Target, a DUF2202 domain-containing protein from Myxococcia: MNTTHFRMFGLILLGGLWFTVSACGSPGTLTQEVQEAMKEALLDEYKAEATYNKIIAKFGPTDPFSNIMGAETKHSTSLEKMYDTYQLTPPDNPYKDDDSSLPDFASVKEACEGGVQAEIANIAIYDRWLKMELPDNIKTVFTSLRDASRDKHLPAFQKCAK

Starting design, a 71-residue minibinder: MEVDLDDFEKLFRQMKDEELEDFAEVVLNLLEIASEDYDGANYEKYRKEVKEKREILRAILDIVAERKKKK

Folding the sequences together gives this model.
Amino acid sequence: MNTTHFRMFGLILLGGLWFTVSACGSPGTLTQEVQEAMKEALLDEYKAEATYNKIIAKFGPTDPFSNIMGAETKHSTSLEKMYDTYQLTPPDNPYKDDDSSLPDFASVKEACEGGVQAEIANIAIYDRWLKMELPDNIKTVFTSLRDASRDKHLPAFQKCAK
Amino acid sequence: MEVDLDDFEKLFRQMKDEELEDFAEVVLNLLEIASEDYDGANYEKYRKEVKEKREILRAILDIVAERKKKK
């Protein structure tokens, strides 16, 4: 069993040809572009999870934050498991022990407005990457997480922001 | 998005058993997300999403069953 990682000769292919080769379908062989997509998606889910947890720590487990924070954990867990599926190491979670860079909202209403913006940004990340050619398993994950944000999380935050 | 089961089957046949098991766990997690998000109002959307994920899981199981039958 060859590691398809080395057959792609990443140094030679880094100049853009990398992102066009994943069509061969080996789970241990993702283009650099698809790996960038997975990293951006996971880091954004980590950011959302930590932001909502910071809000809960300040204001208590109010709706919709308590429900959506649990969903964000499942989003990040799903993406982490996709790294396992491809035998890759996920990036560290930069917010695990340090949320000081995340917003500190003055009220629950302002936090809800922040949630709206966070979900819009999250949806835009997935929509952008879903325009590229993705392995079908990654496409399924991105679509499901985008749909959850678009169809459930965003409307919930819009409601509480009113 | 519609799931193309032929494309999934092609992908899955290139995956090791461990990698298939890992992805099956992802699909189960996606089913849990869908169940928790379901609010009772959009039953047909929920039913379609569950059906699609169950079809993916069956495709994985079919390949695992074939591999257990190899001689």

The site is mostly helical. The binder's second helix lies along the target stretch from Lys74 to Gln87, while its first and third helices meet the stretch from Asp136 to Lys152. Target Met82 and Val141 offer nonpolar surface amid charged and polar neighbours.

All structures here are predicted, and every shift in binding is a computational model's judgement of those interfaces, not a measurement. Each mutant alters the parent sequence, the best binder so far, and its changes carry forward only if it outperforms that parent.

## Mutant 1

What happens when M15L is combined with E49D?

Result: The mutant underperforms in silico. Binder Met15, in a loop, rests against target Pro27, whereas leucine only grazes Pro27 and Thr85. In helix 3, shortening Glu49 to aspartate removes a faint contact with target Ser144. Either loss of reach could contribute.

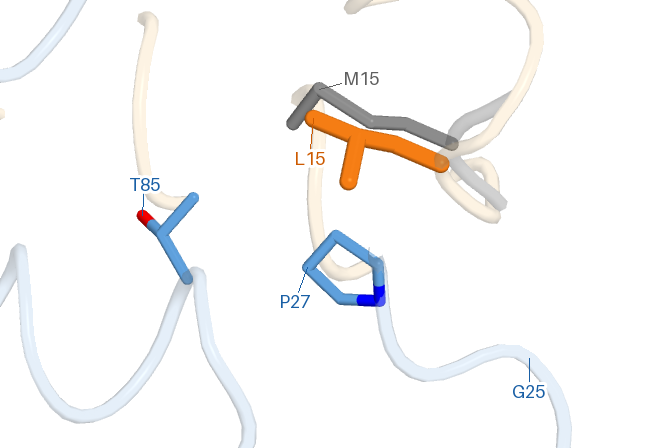
M15L near target Gly25, Pro27 and Thr85, with the old side chain gray, the new one orange and target residues blue. Here and below, any dashes link polar atoms that lie close in one sampled model; the text follows the consensus of the predictions, so the two can differ.

## Mutant 2

How does the loop change D39P fare?

Result: It performs on a par with the parent sequence. Proline cannot keep Asp39's salt bridge to target Lys152, but the backbone of binder Ile33 and Ala34 now hydrogen-bonds to that lysine, perhaps compensating.

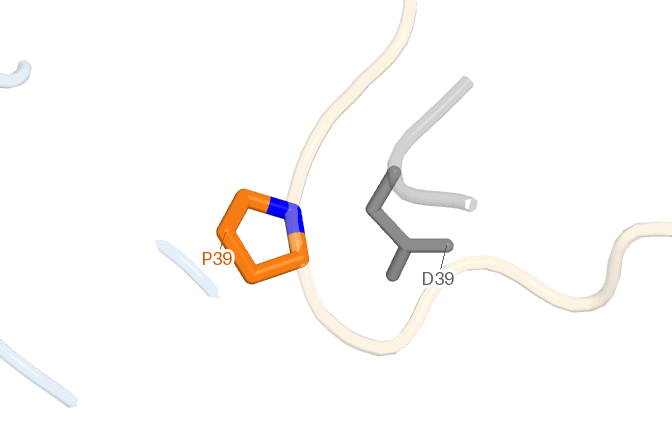
D39P, with the old binder laid onto the new pose.

## Mutant 3

What does V26L do in helix 2?

Result: It underperforms heavily in silico. Binder Val26 nestles against target Lys81 and Met82. With leucine, the binder cannot be placed reliably, so crowding by the longer side chain is only an inference.

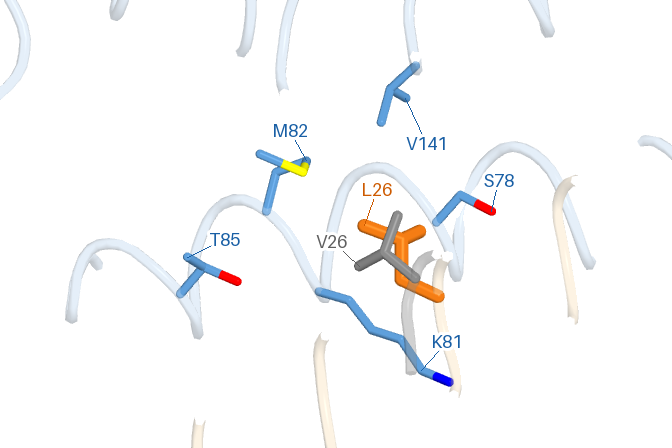
V26L among target Ser78, Lys81, Met82, Thr85 and Val141.

## Mutant 4

How do M1D and E32Q perform together?

Result: The mutant roughly matches its parent. The binder's first residue loses contact with target Thr143, while Gln32 in helix 2 leans on target Lys74 as glutamate does. Neither the methionine nor that negative charge appears essential.

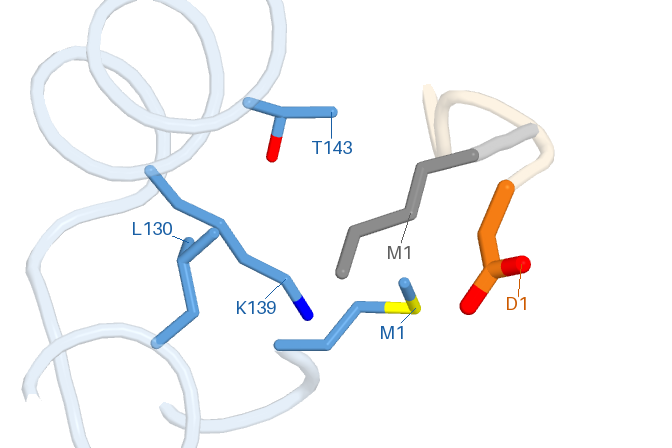
Binder M1D near target Leu130, Lys139 and Thr143.

## Mutant 5

What follows when M15Y puts a ring in the loop?

Result: In silico, it underperforms by a wide margin. Tyrosine trades packing against target Pro27 for hydrogen bonds to target Tyr86 and Asn137, and binder Asp22 loses its salt bridge to target Lys81. Accommodating the ring may cost more than the new bonds return.

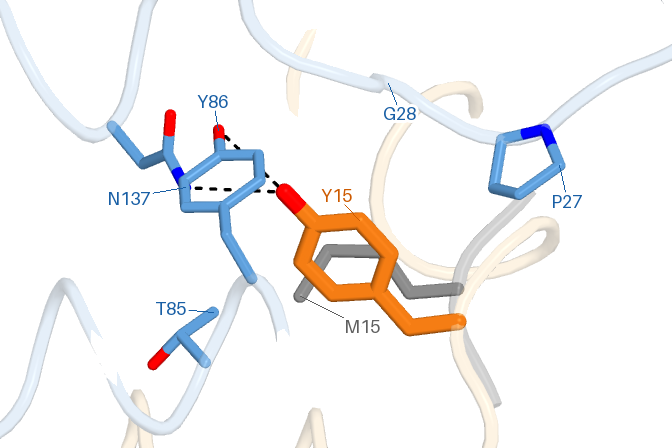
M15Y with target Pro27, Tyr86 and Asn137.

## Mutant 6

What is the effect of K45G in helix 3?

Result: The mutant greatly underperforms the parent sequence. Lys45's salt bridge to target Asp151 disappears, and the binder docks differently. Glycine's flexibility may also loosen the helix.

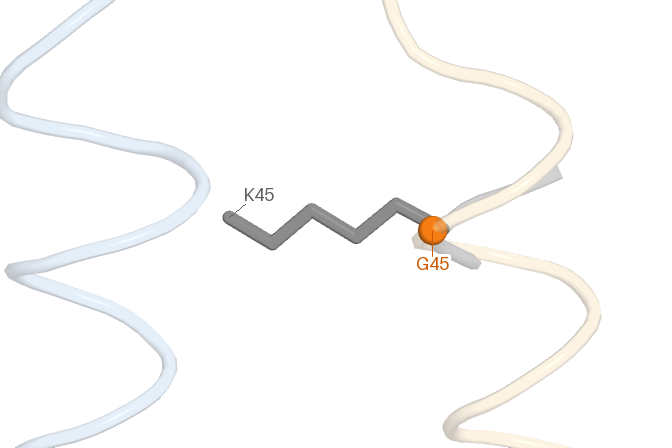
K45G, with the old binder superimposed on the new pose.

## Mutant 7

How does helix 2 respond to E19I with D37E?

Result: This pair underperforms in silico. Binder Glu19 touches target Pro27 and hydrogen-bonds to target Gln87, and binder Asp37 lies against target Lys152. Neither replacement holds a lasting contact, and the binder shifts. The two effects cannot be separated.

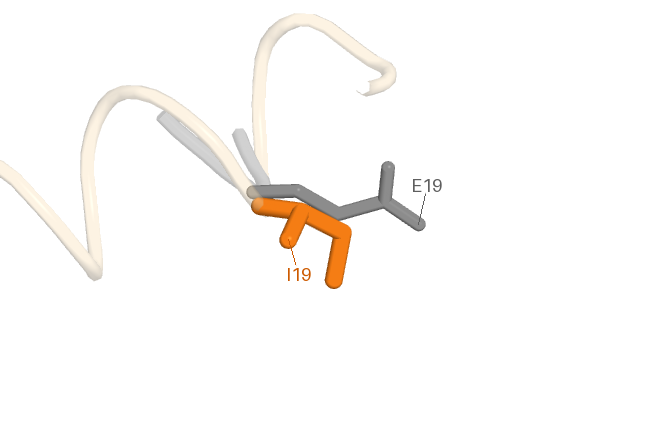
E19I, with the old binder overlaid on the new pose.

## Mutant 8

What about E19Y with V26I in the same helix?

Result: The mutant underperforms severely. No dependable arrangement emerges, so the fate of the contacts with target Pro27, Gln87, Lys81 and Met82 is unclear. Both changes add bulk, and either could be responsible.

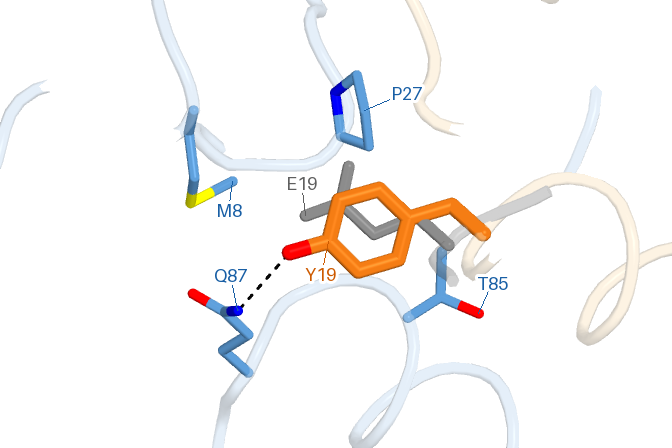
E19Y near target Pro27, Thr85 and Gln87.

## Mutant 9

How does K45I compare with the parent sequence?

Result: It underperforms in silico. Isoleucine still touches target Asp151 but cannot form a salt bridge, and the binder moves. Taken with the glycine mutant, this suggests that positive charge matters at binder position 45.

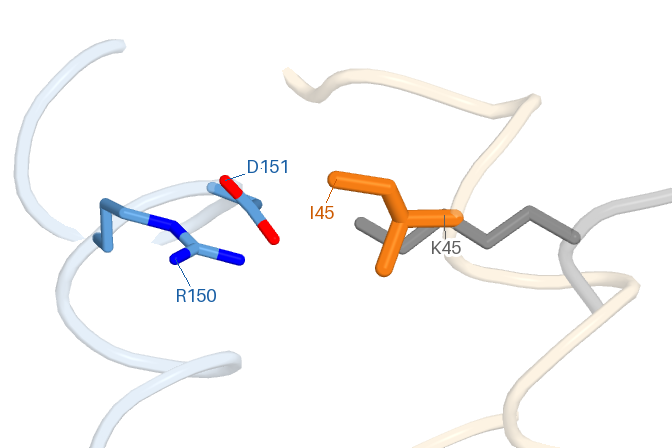
K45I beside target Arg150 and Asp151.

## Mutant 10

What comes of F8T in helix 1 with I33W in helix 2?

Result: Together they underperform sharply. Binder Thr8 hydrogen-bonds to target Asp136 but lacks phenylalanine's contact with target Asn137. Binder Trp33 keeps target Lys74 and adds His75. The binder shifts and its Asp22 leaves target Asp84 and Thr85, so the local gains may disturb the wider fit.

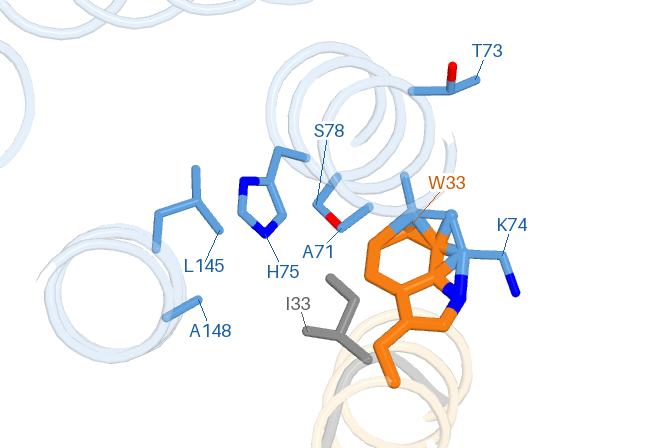
I33W with target Lys74, His75, Leu145 and Ala148.

## Mutant 11

Where do E19L and N29Q, both in helix 2, leave the design?

Result: It underperforms by far in silico. In the parent, binder Glu19 engages target Pro27 and Gln87, while binder Asn29 only brushes target Thr77 and Ser78. The mutant's placement is too uncertain for contacts to explain the drop.

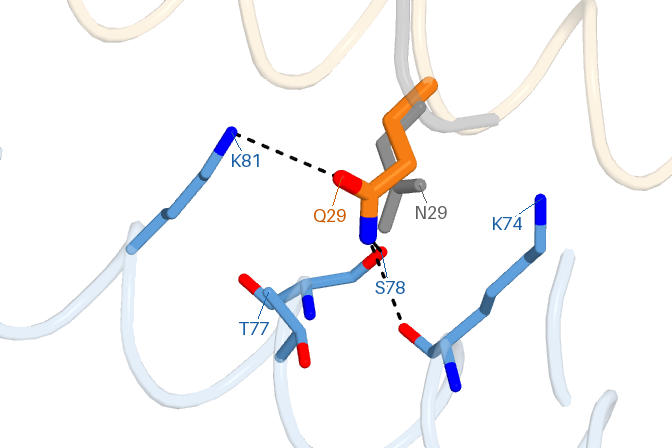
N29Q facing target Lys74, Thr77, Ser78 and Lys81.

## Mutant 12

What does V26I do on its own?

Result: It underperforms dramatically. Isoleucine still meets target Lys81 and Met82, but binder Asp22 loses its salt bridge to Lys81, and binder Glu19 its hydrogen bond to target Gln87. As with leucine, one extra carbon seems more than this spot can accommodate.

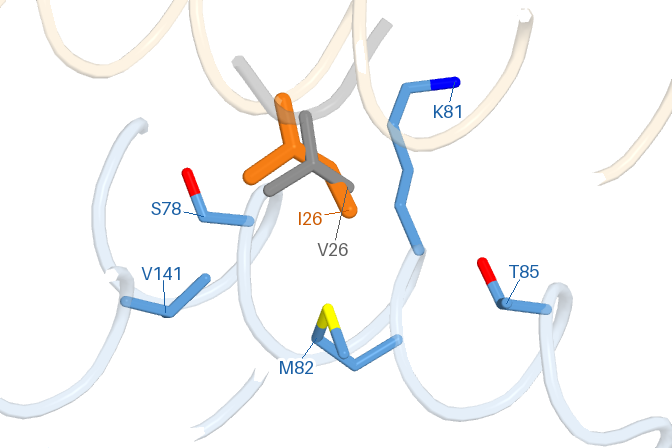
V26I among target Lys81, Met82, Thr85 and Val141.

## Mutant 13

How does L11M fare alongside E32R?

Result: Performance in silico is essentially unchanged. In helix 1, Met11 keeps leucine's contact with target Asn137 and exchanges target Gly25 for Pro135 and Asp136. Binder Arg32 still lies against target Lys74, again suggesting that charge matters little at position 32.

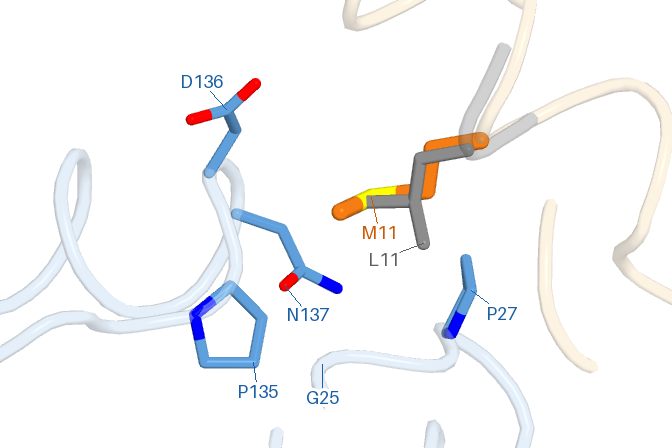
L11M near target Gly25, Pro135, Asp136 and Asn137.

## Mutant 14

What happens with N29L in helix 2?

Result: The mutant outperforms in silico and becomes the parent sequence. Where asparagine hardly reaches target Thr77 and Ser78, leucine sits against both and against Lys81. This packing, perhaps aided by leucine's preference for helices, apparently outweighs losing the salt bridge from binder Asp22 to target Lys81.

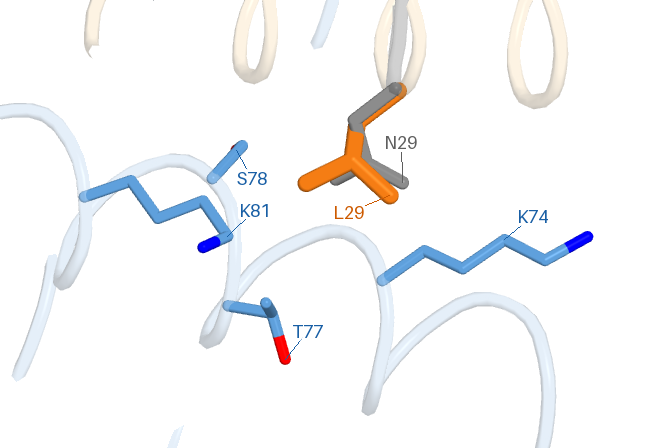
N29L facing target Lys74, Thr77, Ser78 and Lys81.

## Mutant 15

How do M15L and L29M affect this new parent?

Result: The combination underperforms badly. Binder Met29 retains target Thr77 and Ser78 but misses Lys81, and loop position 15 loses its light touch on target Thr85 and Asn137. Leucine's branched shape may suit position 29 better, though M15L could also account for the drop.

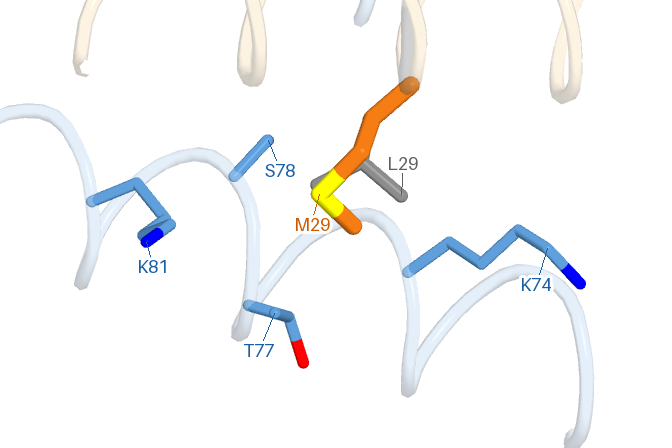
L29M beside target Thr77, Ser78 and Lys81.

## Mutant 16

What does E36A do late in helix 2?

Result: In silico, it underperforms steeply. Binder Glu36 makes a salt bridge to target Lys74 and a backbone hydrogen bond to target Lys152. Alanine keeps neither and only skims Lys74, suggesting that glutamate anchors this end of the helix.

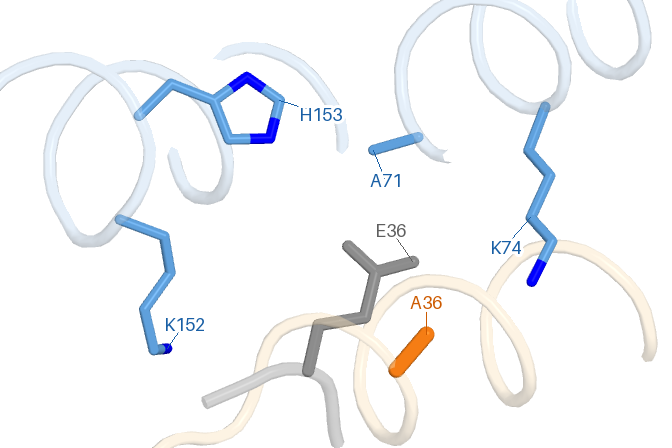
E36A with target Ala71, Lys74, Lys152 and His153.

## Mutant 17

What is the outcome of L11Y with K16F?

Result: The mutant greatly underperforms its parent. Binder Tyr11 keeps target Asn137 and adds Pro135. In the loop, Phe16 settles against target Cys24 and Gly25, where lysine only grazes target Ser22 and Gln87. These added contacts do not explain the decline.

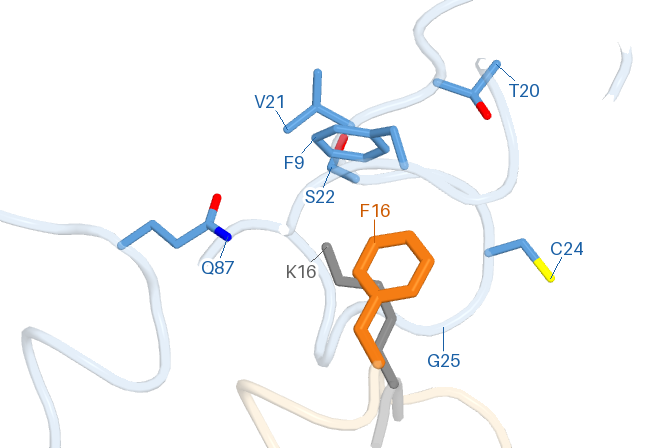
K16F near target Ser22, Cys24, Gly25 and Gln87.

## Mutant 18

How do E19Q and D22S perform early in helix 2?

Result: They outperform the parent sequence in silico, and both carry forward. Binder position 19 switches its hydrogen bond from target Gln87 to the backbone of target Thr85. Binder Ser22 keeps aspartate's packing against Thr85 and adds hydrogen bonds to it and to target Asp84. Neutral polar groups may suit the surroundings of this acidic residue, but neither change is tested alone.

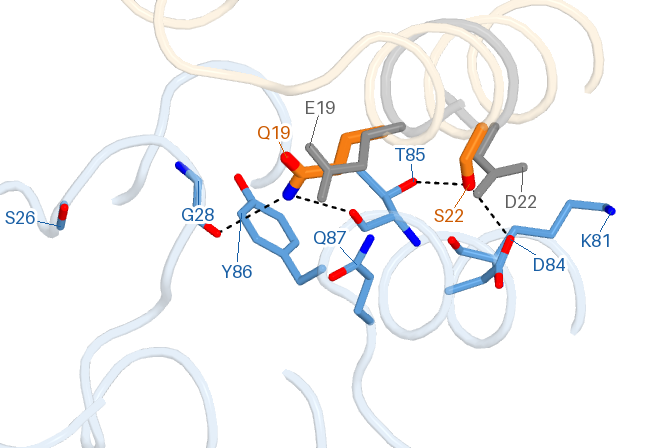
E19Q and D22S with target Lys81, Asp84, Thr85 and Gln87.

## Mutant 19

What follows from D7R in helix 1 with Y43E in helix 3?

Result: The mutant outperforms in silico, and both changes are kept. Binder Asp7 sits near the like charge of target Asp136, whereas arginine lies against that residue and forms a salt bridge. Position 43 has no stable target contact before or after. Turning repulsion into attraction is a plausible explanation, although Y43E may contribute.

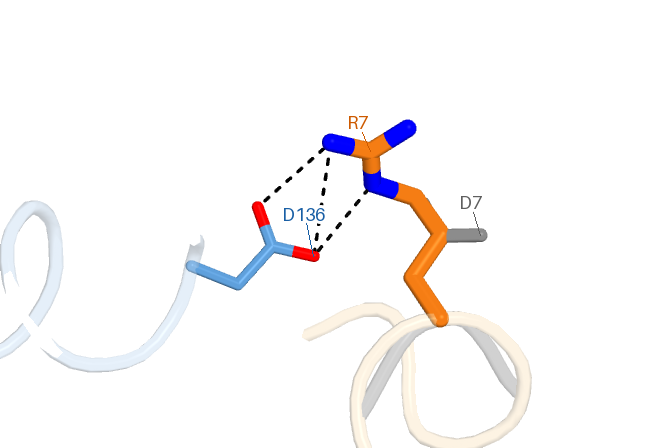
D7R and target Asp136, with the old binder laid onto the new pose.

## What the target wants

Mutant 19 is the best design overall. It carries D7R, E19Q, D22S, N29L and Y43E, far outperforms the starting design in silico, and has a confidently predicted interface.

Final sequence: MEVDLDRFEKLFRQMKDEQLESFAEVVLLLLEIASEDYDGANEEKYRKEVKEKREILRAILDIVAERKKKK

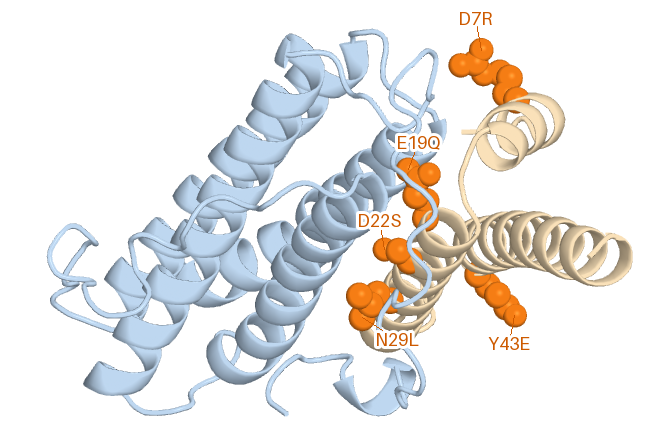
The final complex, with the target pale blue, the binder pale orange and side chains that differ from the start as orange spheres.

The predictions favor a closely fitted nonpolar face on binder helix 2: compact Val26 against target Lys81 and Met82, and Leu29 over target Thr77 and Ser78. Binder Phe23 and Leu30, never varied, extend this face alongside Ile33, while Phe8 and Leu11 cover target Asn137.

Around that face, they favor complementary charges: binder Glu36 for target Lys74, binder Lys45 for target Asp151 and, probably, binder Arg7 for target Asp136. Near target Thr85, they favor the neutral hydrogen-bonding pair of binder Gln19 and Ser22. Binder positions 1, 32 and 39 appear more tolerant.

The changes to avoid, by these predictions, are enlarging Val26, placing tyrosine at position 15 and removing the charge of Glu36 or Lys45. Bulky hydrophobic residues at position 19 and aromatics at 11, 16 or 33 are also suspect, though each appears only alongside another change. Extra contacts alone do not ensure better predicted binding.